# Shaping a minibinder against TonB

The target is the energy transducer TonB from Bacteroidota, possibly just one domain of it. TonB proteins help power nutrient uptake across the bacterial outer membrane.

Target sequence: MKMKRFWLLGAAFMLLAALPLSAQKEAAKLEKMPEYPGGFEALAKYMSATVKYPDAAVKEKAEGTIMVKFTVEADGSLSNFYTVNEGKPERPDFVLEAVRVAKGMPKWTPAQASGKAVKCEMVLPVKFKLGTP

The starting design, a minibinder of 78 residues: QDEEYFLFEGFEIRSPADFQVLLARLAERGFDRAERERIYHRALRRYRRRQGLSDAEYDLFEAYMDRQLDVIDLLMGQ

The predicted pose of the binder on its target:
Amino acid sequence: MKMKRFWLLGAAFMLLAALPLSAQKEAAKLEKMPEYPGGFEALAKYMSATVKYPDAAVKEKAEGTIMVKFTVEADGSLSNFYTVNEGKPERPDFVLEAVRVAKGMPKWTPAQASGKAVKCEMVLPVKFKLGTP
Amino acid sequence: QDEEYFLFEGFEIRSPADFQVLLARLAERGFDRAERERIYHRALRRYRRRQGLSDAEYDLFEAYMDRQLDVIDLLMGQ
Repeated sequence: MKMKRFWLLGAAFMLLAALPLSAQKEAAKLEKMPEYPGGFEALAKYMSATVKYPDAAVKEKAEGTIMVKFTVEADGSLSNFYTVNEGKPERPDFVLEAVRVAKGMPKWTPAQASGKAVKCEMVLPVKFKLGTP
Repeated sequence: QDEEYFLFEGFEIRSPADFQVLLARLAERGFDRAERERIYHRALRRYRRRQGLSDAEYDLFEAYMDRQLDVIDLLMGQ
């Protein structure tokens, strides 16, 4: 009965409660995920040709993987680059190189939802390994 | 082992991009393909429940994520 006295506020509340179901499902309706032009083979070739092992890391025999997160925009442009490290420190030289490589990628084919191009986040793993053990 | 890695420190599955991180971390730790498939399928089923995906939506998402296993193997096997 208290809700009746605040039905103007309760009406906004009820409208809010009715709206979320449709919005909640929109993110899950991706029909296509973003793709590097030429597919994952072309992406692997780009990585092979572009990644450079930092000299200091070679000298120190450092290895690791940098996860670069970025947004593929609806027009295929790339934005919002940062690393995902689960709160753990990363080598600055690995981070700089990984981000440089990610930023150097061409436009991607954007994700699609409901027949329309939509932005979508992607992750690029950049592995630094000095060869067989 | 598998359960320990599935509960990976500070890692949360909140979006499709988080699955790419999961797959890359499993490959980094040396899990074989079959183990990685079992782990990520369990995570996918949990994600499906939280997001309320229909069977059709889940099938499309799962097919995409199966391709990401190949992509991660290629990128992480360098």

The site spans a target loop running from Glu26 to Met33, a helical patch from Phe40 to Met47, and strands bearing Met67, Val84, Val123 and Pro125. Binder helix 1 lies against the strands, while helix 3 reaches the loop and the helical patch.

Every structure and every change in binding here is computed, not measured. Each variant is made from the best design so far, called the template, and compared with it.

## Helices 1 and 3

Is the A24R, E28K variant expected to bind the target worse?

Prediction: Yes, far worse, so the template stays. Binder Ala24 rests against target Met67 and Pro125, while binder Glu28 only grazes target Gly64 and Thr65. The variant has no reliable docked structure, so its contacts are unknown. A long, charged arginine may suit that nonpolar spot poorly, but its effect cannot be separated from the lysine's.

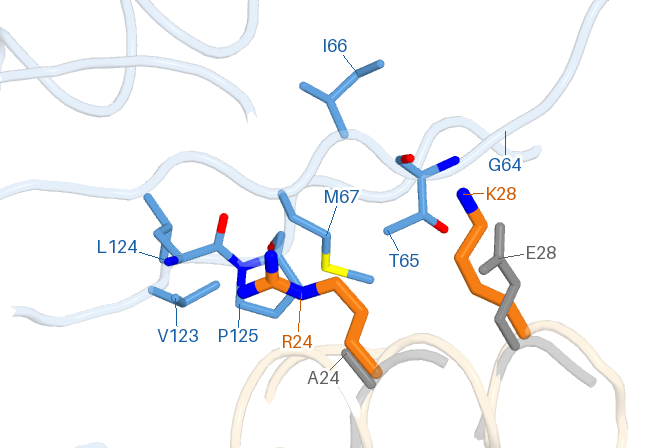
A24R and E28K laid onto the earlier pose near target Thr65, Met67 and Pro125, with old side chains gray, new ones orange and target residues blue. The close-ups each come from a single predicted structure, whose polar contacts are dashed; a bond that most other predictions lack is treated as absent in the text.

Could you tell me whether the E28K, V71F variant improves on the template?

Prediction: No, it is a step backward and is discarded. Binder Lys28 now meets target Thr65 and forms a salt bridge with Glu86. Binder Phe71 keeps the valine's contact with target Phe40 and adds Leu43 and Pro125. However, the binder shifts, its Ala24 leaves target Pro125, and its Arg25 loses target Met67 and a hydrogen bond to the Val84 backbone. These losses may outweigh the gains.

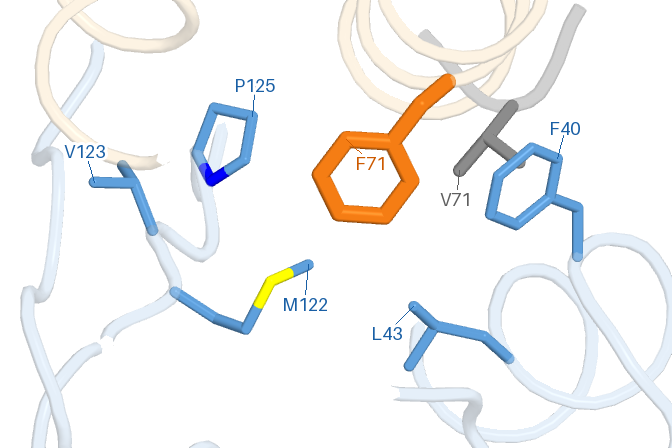
V71F beside target Phe40, Leu43 and Pro125.

Are V21I and F61Y together likely to strengthen binding?

Prediction: Yes, likely, and both enter the template. Binder Val21 touches target Val123, and the longer isoleucine reaches Val84 too. Binder Phe61 has no lasting contact, whereas tyrosine lies against target Leu30 and Met33. Both cover more nonpolar surface, so either could account for the gain.

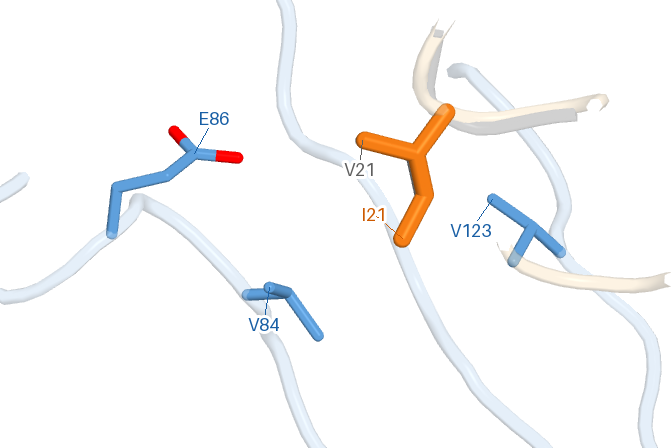
V21I beside target Val84, Glu86 and Val123.

Would you keep the L60F, Y64W variant or drop it?

Prediction: Keep it; binding improves greatly, and it becomes the template. Binder Phe60 retains the leucine's contacts with target Leu30, Glu31 and Lys32 and adds Met33. Binder Trp64 stays on target Met33 but gives up the tyrosine's contact with Met122.

As the binder shifts, its Gln20 reaches target Met122 and its Ile72 reaches Pro125, while its Asp18 loses a salt bridge to target Lys69. Methionine's flexible, sulfur-bearing side chain sits well against aromatic rings, which may explain the pair's benefit.

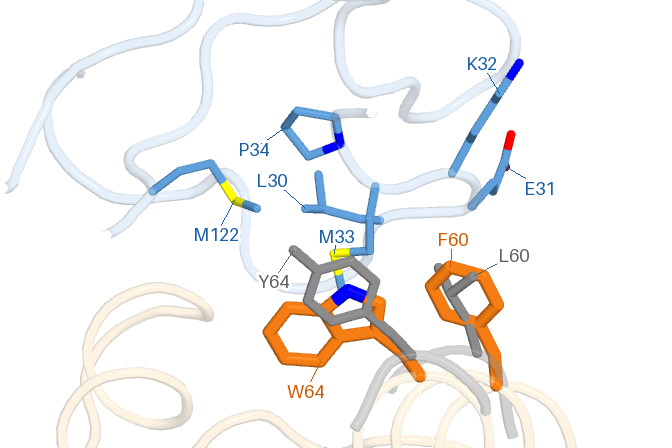
L60F and Y64W beside target Leu30, Glu31, Lys32, Met33 and Met122.

## The target's strands and helical patch

How would you summarise the effect of A24E and E57W on binding?

Prediction: Greatly reduced binding, so neither is kept. Binder Glu24 retains the alanine's contact with target Met67, adds Pro125 and pairs with Lys127. Binder Glu57 only brushes target Lys29, and tryptophan finds no stable partner. The pose moves, breaking binder Arg25's hydrogen bond to target Val84 and binder Pro16's contact with target Met33. Placing a charge against nonpolar residues may cost more than the salt bridge returns, though the tryptophan could also contribute.

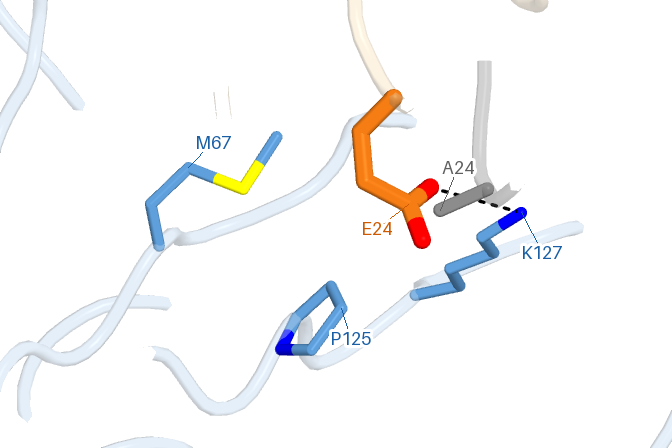
A24E beside target Met67, Pro125 and Lys127.

Is Q20H expected to make the binder less effective?

Prediction: Yes, far less effective, and the template is unchanged. Binder Gln20 lies against target Met122 and Val123 and hydrogen-bonds to the Val123 backbone. Histidine preserves both Val123 interactions but loses Met122, and binder Tyr61 comes away from target Met33. Since this substitution stands alone, it suggests that a rigid ring fits less well here than a slender, flexible glutamine.

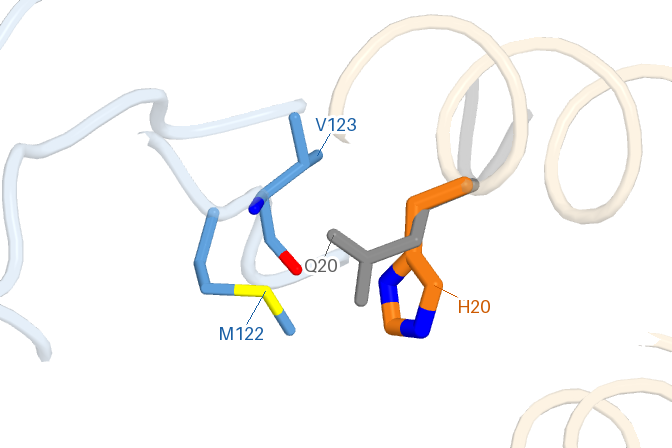
Q20H beside target Met122 and Val123.

Is the L74E, M76R variant going to bind worse?

Prediction: Yes, much worse, and it is set aside. Binder Leu74 covers target Phe40 and Ala44. Binder Met76 touches target Thr65, Pro125 and Lys127, and its backbone hydrogen-bonds to Lys127. The variant yields no trustworthy pose. Two charges replace nonpolar packing, and the arginine could be repelled by target Lys127, so either change might be responsible.

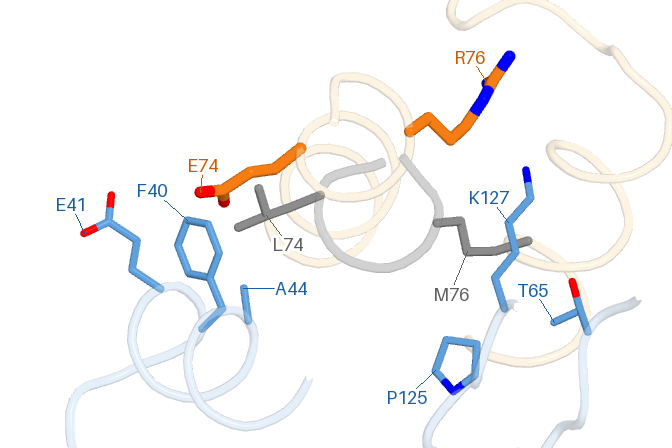
L74E and M76R laid onto the earlier pose near target Phe40, Ala44, Thr65, Pro125 and Lys127.

## The binder's loops and neighbouring helices

Would you let me know whether R14W with I72M improves on the template?

Prediction: No, the two designs are roughly equal, so the template stands. Binder Arg14 has no consistent target contact, and tryptophan merely grazes target Glu26. Binder Met72 touches target Pro125 just as isoleucine does. The interface changes little.

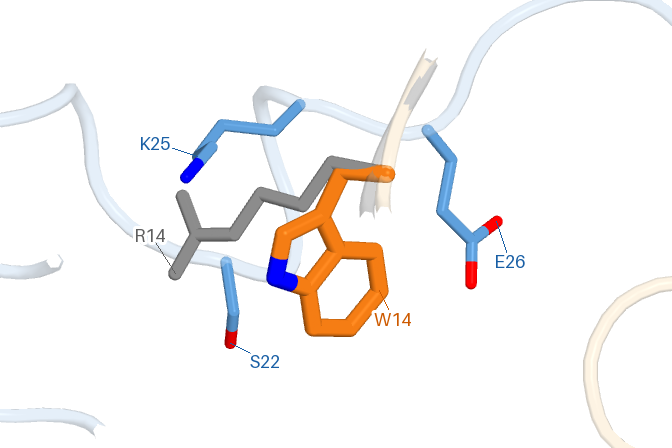
R14W near target Ser22, Lys25 and Glu26, with the old binder laid onto the new pose.

Is I72T likely to strengthen binding?

Prediction: No, it is probably neutral and is not carried forward. The smaller, polar threonine loses the isoleucine's contact with target Pro125, while binder Arg25 gains a hydrogen bond to target Asn85. Either the lost contact matters little or the new bond offsets it.

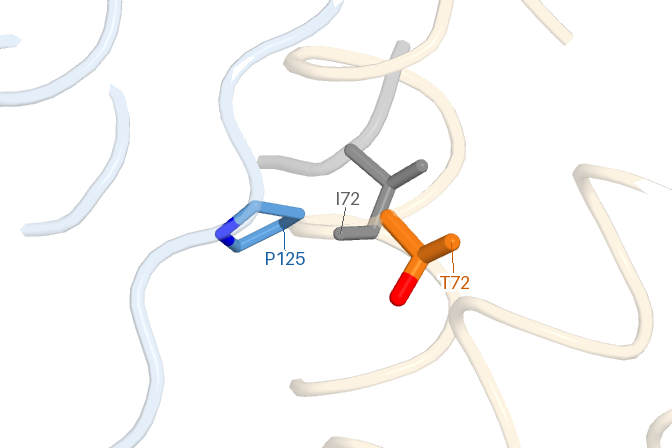
I72T near target Pro125.

Would you keep or drop the I21F, W64S variant?

Prediction: Drop it; binding suffers. Binder Phe21 keeps target Val84 but trades the isoleucine's Val123 contact for Met67 and Glu86. Binder Ser64 loses the tryptophan's hold on target Met33, and in the shifted pose binder Pro16 and Tyr61 also leave that methionine. Uncovering it is a plausible cause, although the bulkier residue at binder position 21 may share the blame.

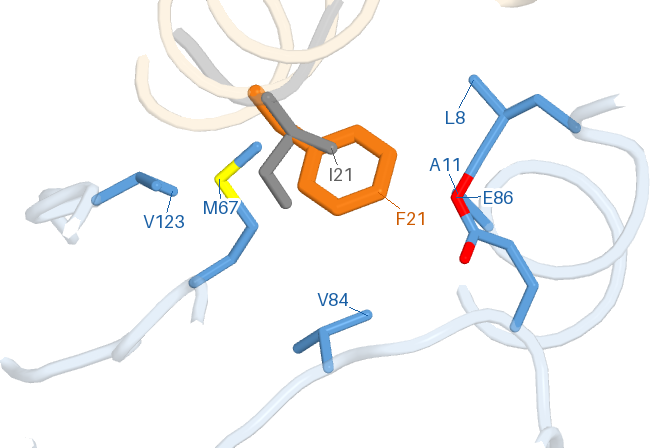
I21F near target Met67, Val84, Glu86 and Val123, with the old binder laid onto the new pose.

What, in brief, do G52V and I72H do to binding?

Prediction: They reduce it sharply, and both are left behind. Binder Gly52 makes a backbone hydrogen bond to target Lys29, which disappears with valine. Binder His72 keeps only a faint touch of the isoleucine's contact with target Pro125, and binder Leu75 loses target Leu43. Glycine allows loop shapes that valine resists, making G52V a suspect. Threonine is tolerated at position 72, but that does not clear histidine.

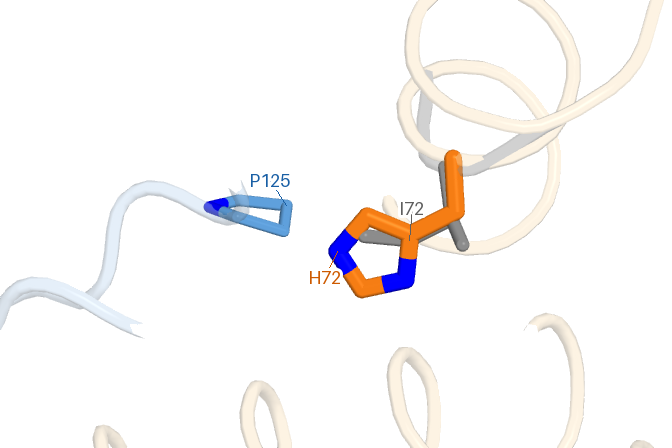
I72H near target Pro125.

Does F11R make the binder less effective in the model?

Prediction: No, more effective, and it joins the template. Binder Phe11 has no persistent target contact, whereas arginine forms a salt bridge with target Glu86. Binder Leu75 also picks up target Met47, while binder Phe60 loses target Leu30. The new charge pair probably helps, even though the arginine sits near the target's positively charged Lys69.

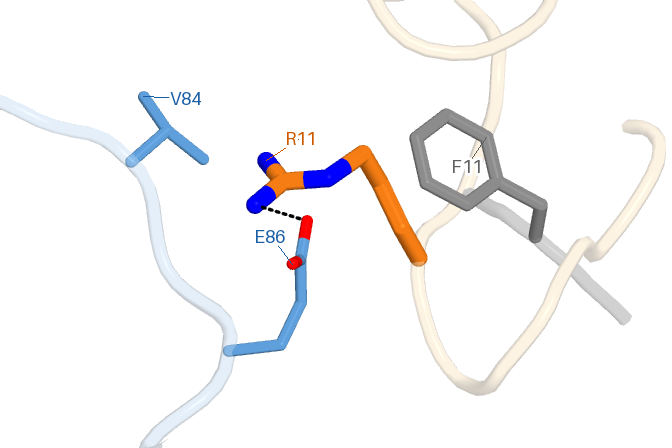
F11R beside target Val84 and Glu86.

## Helix 1 along the strands

Is the R25I, E57Q variant expected to bind worse?

Prediction: No, about equally, so the template remains. Binder Ile25 touches target Met67 and Glu86 but lacks the arginine's salt bridge to Glu86 and hydrogen bond to Val84. Binder Gln57 gives up the glutamate's salt bridge to target Lys29, present in this template. New contacts from binder Ile21 to target Met67 and binder Glu28 to target Thr65 may compensate.

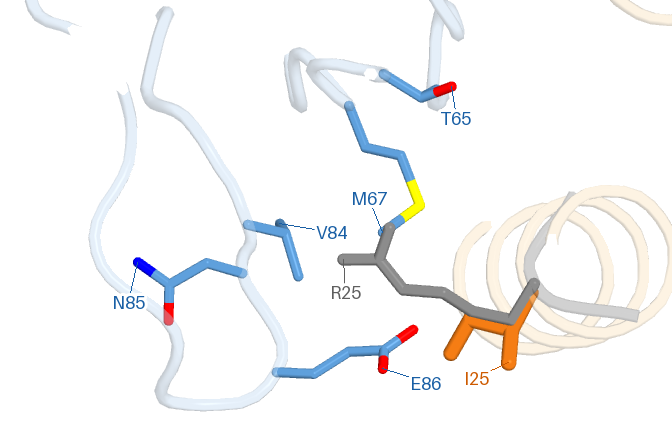
R25I beside target Met67, Val84 and Glu86.

Could you say whether A17G with I72V improves on the template?

Prediction: No, it is a step backward and is not adopted. Binder Ala17 sits against target Glu121 and Met122, and glycine exchanges that packing for a backbone hydrogen bond with Glu121. Binder Val72 loses the isoleucine's now marginal contact with target Pro125, and binder Tyr61 loses a hydrogen bond to the target's Leu30 backbone. Glycine, which tends to loosen helices, seems the likelier cause, but it is not tested alone.

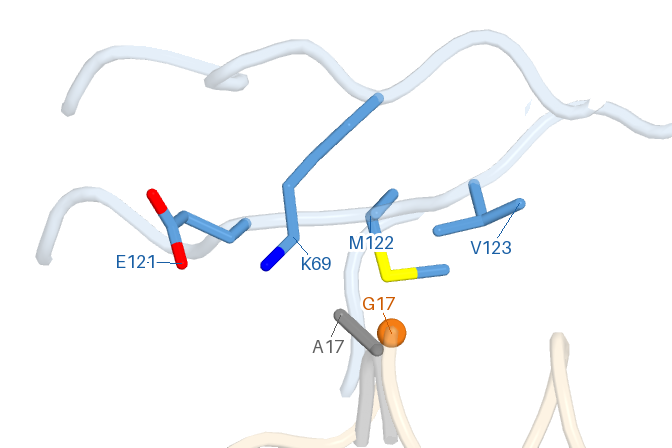
A17G beside target Glu121, Met122 and Val123.

Are A17S and A24I likely to strengthen binding?

Prediction: No, they are probably neutral, and the template holds. Binder Ser17 preserves the alanine's contacts with target Glu121 and Met122. Binder Ile24 extends from target Met67 to Val123 and Pro125, with no net benefit for the pair. Position 24 thus appears to have room for a larger nonpolar side chain.

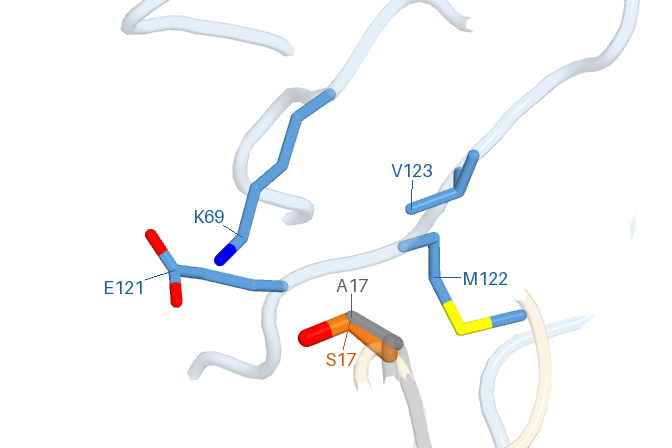
A17S beside target Glu121, Met122 and Val123.

## Helix 3 at the helical patch

Would you keep the M65L, R67K variant or drop it?

Prediction: Either way; binding barely shifts, and the template is retained. Neither methionine nor leucine at binder position 65 holds a target contact. Binder Lys67 rests on target Phe40 as arginine does, probably through a similar hydrocarbon stem.

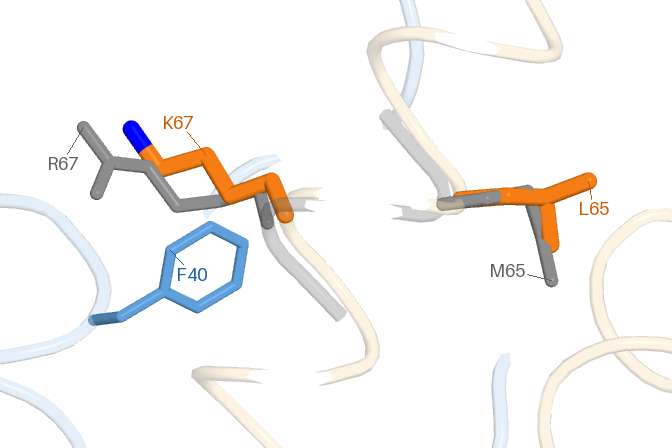
M65L and R67K, with target Phe40.

How would you sum up the effect of L75Y on binding?

Prediction: Greatly reduced binding, so the leucine stays. Binder Leu75 nestles among target Leu43, Ala44, Met47 and Pro125, while tyrosine keeps only the latter two. Its long, flat ring and polar tip probably fit this nonpolar pocket less well than a compact, branched leucine.

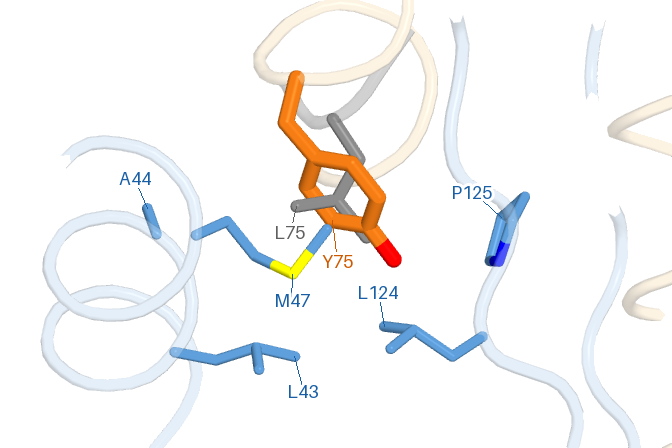
L75Y among target Leu43, Ala44, Met47 and Pro125.

Are Q20M and L75E expected to make the binder less effective?

Prediction: Yes, far less effective, and both are rejected. Binder Met20 touches target Pro125 but loses the glutamine's contacts with Met122 and Val123, including the hydrogen bond. Binder Glu75 abandons the leucine's pocket and only skims target Lys127, while neighbouring Leu74 and Met76 lose contacts too. Both positions prove sensitive when changed alone, so each may contribute.

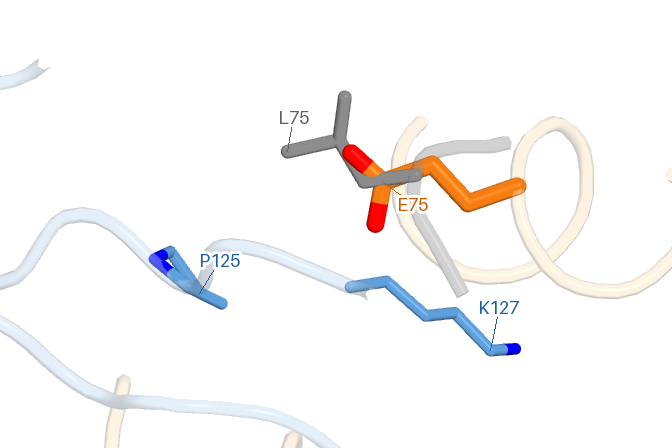
L75E near target Pro125 and Lys127, with the old binder laid onto the new pose.

## What the target wants

The best design carries F11R, V21I, L60F, F61Y and Y64W. It is predicted to bind far better than the starting design, and its interface is modelled with confidence.

Its sequence: QDEEYFLFEGREIRSPADFQILLARLAERGFDRAERERIYHRALRRYRRRQGLSDAEYDFYEAWMDRQLDVIDLLMGQ

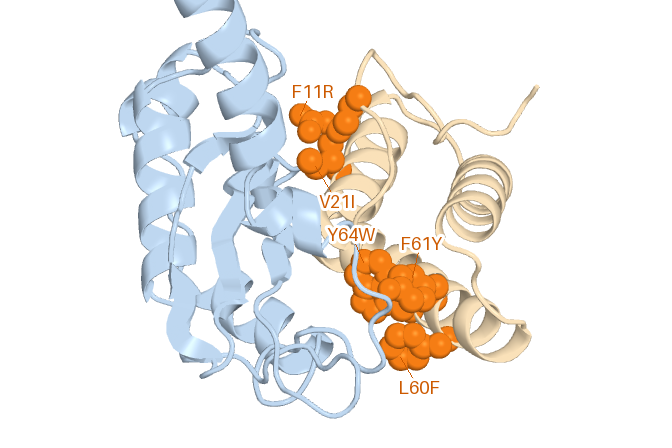
The whole final complex, with the target pale blue, the binder pale orange and side chains that differ from the start as orange spheres.

The predictions favor leucine at binder position 75, in the pocket formed by target Leu43, Ala44, Met47 and Pro125, and glutamine at 20, against the strand carrying target Val123. Single substitutions support both choices, as well as arginine at 11 beside target Glu86.

Paired substitutions point to aromatic rings at binder positions 60, 61 and 64 around target Met33, and isoleucine at 21 against target Val84 and Val123. They also favor keeping nonpolar side chains at binder positions 24, 71, 74 and 76, a small side chain at 17, and glycine at 52. Binder positions 14, 25, 57, 65, 67 and 72 each tolerate some change.

The predictions argue against rings at binder positions 20 and 75 and, less certainly, against charges facing nonpolar patches or uncovering target Met33. An added contact or salt bridge is no guarantee of a gain, especially when it comes with the loss of existing contacts.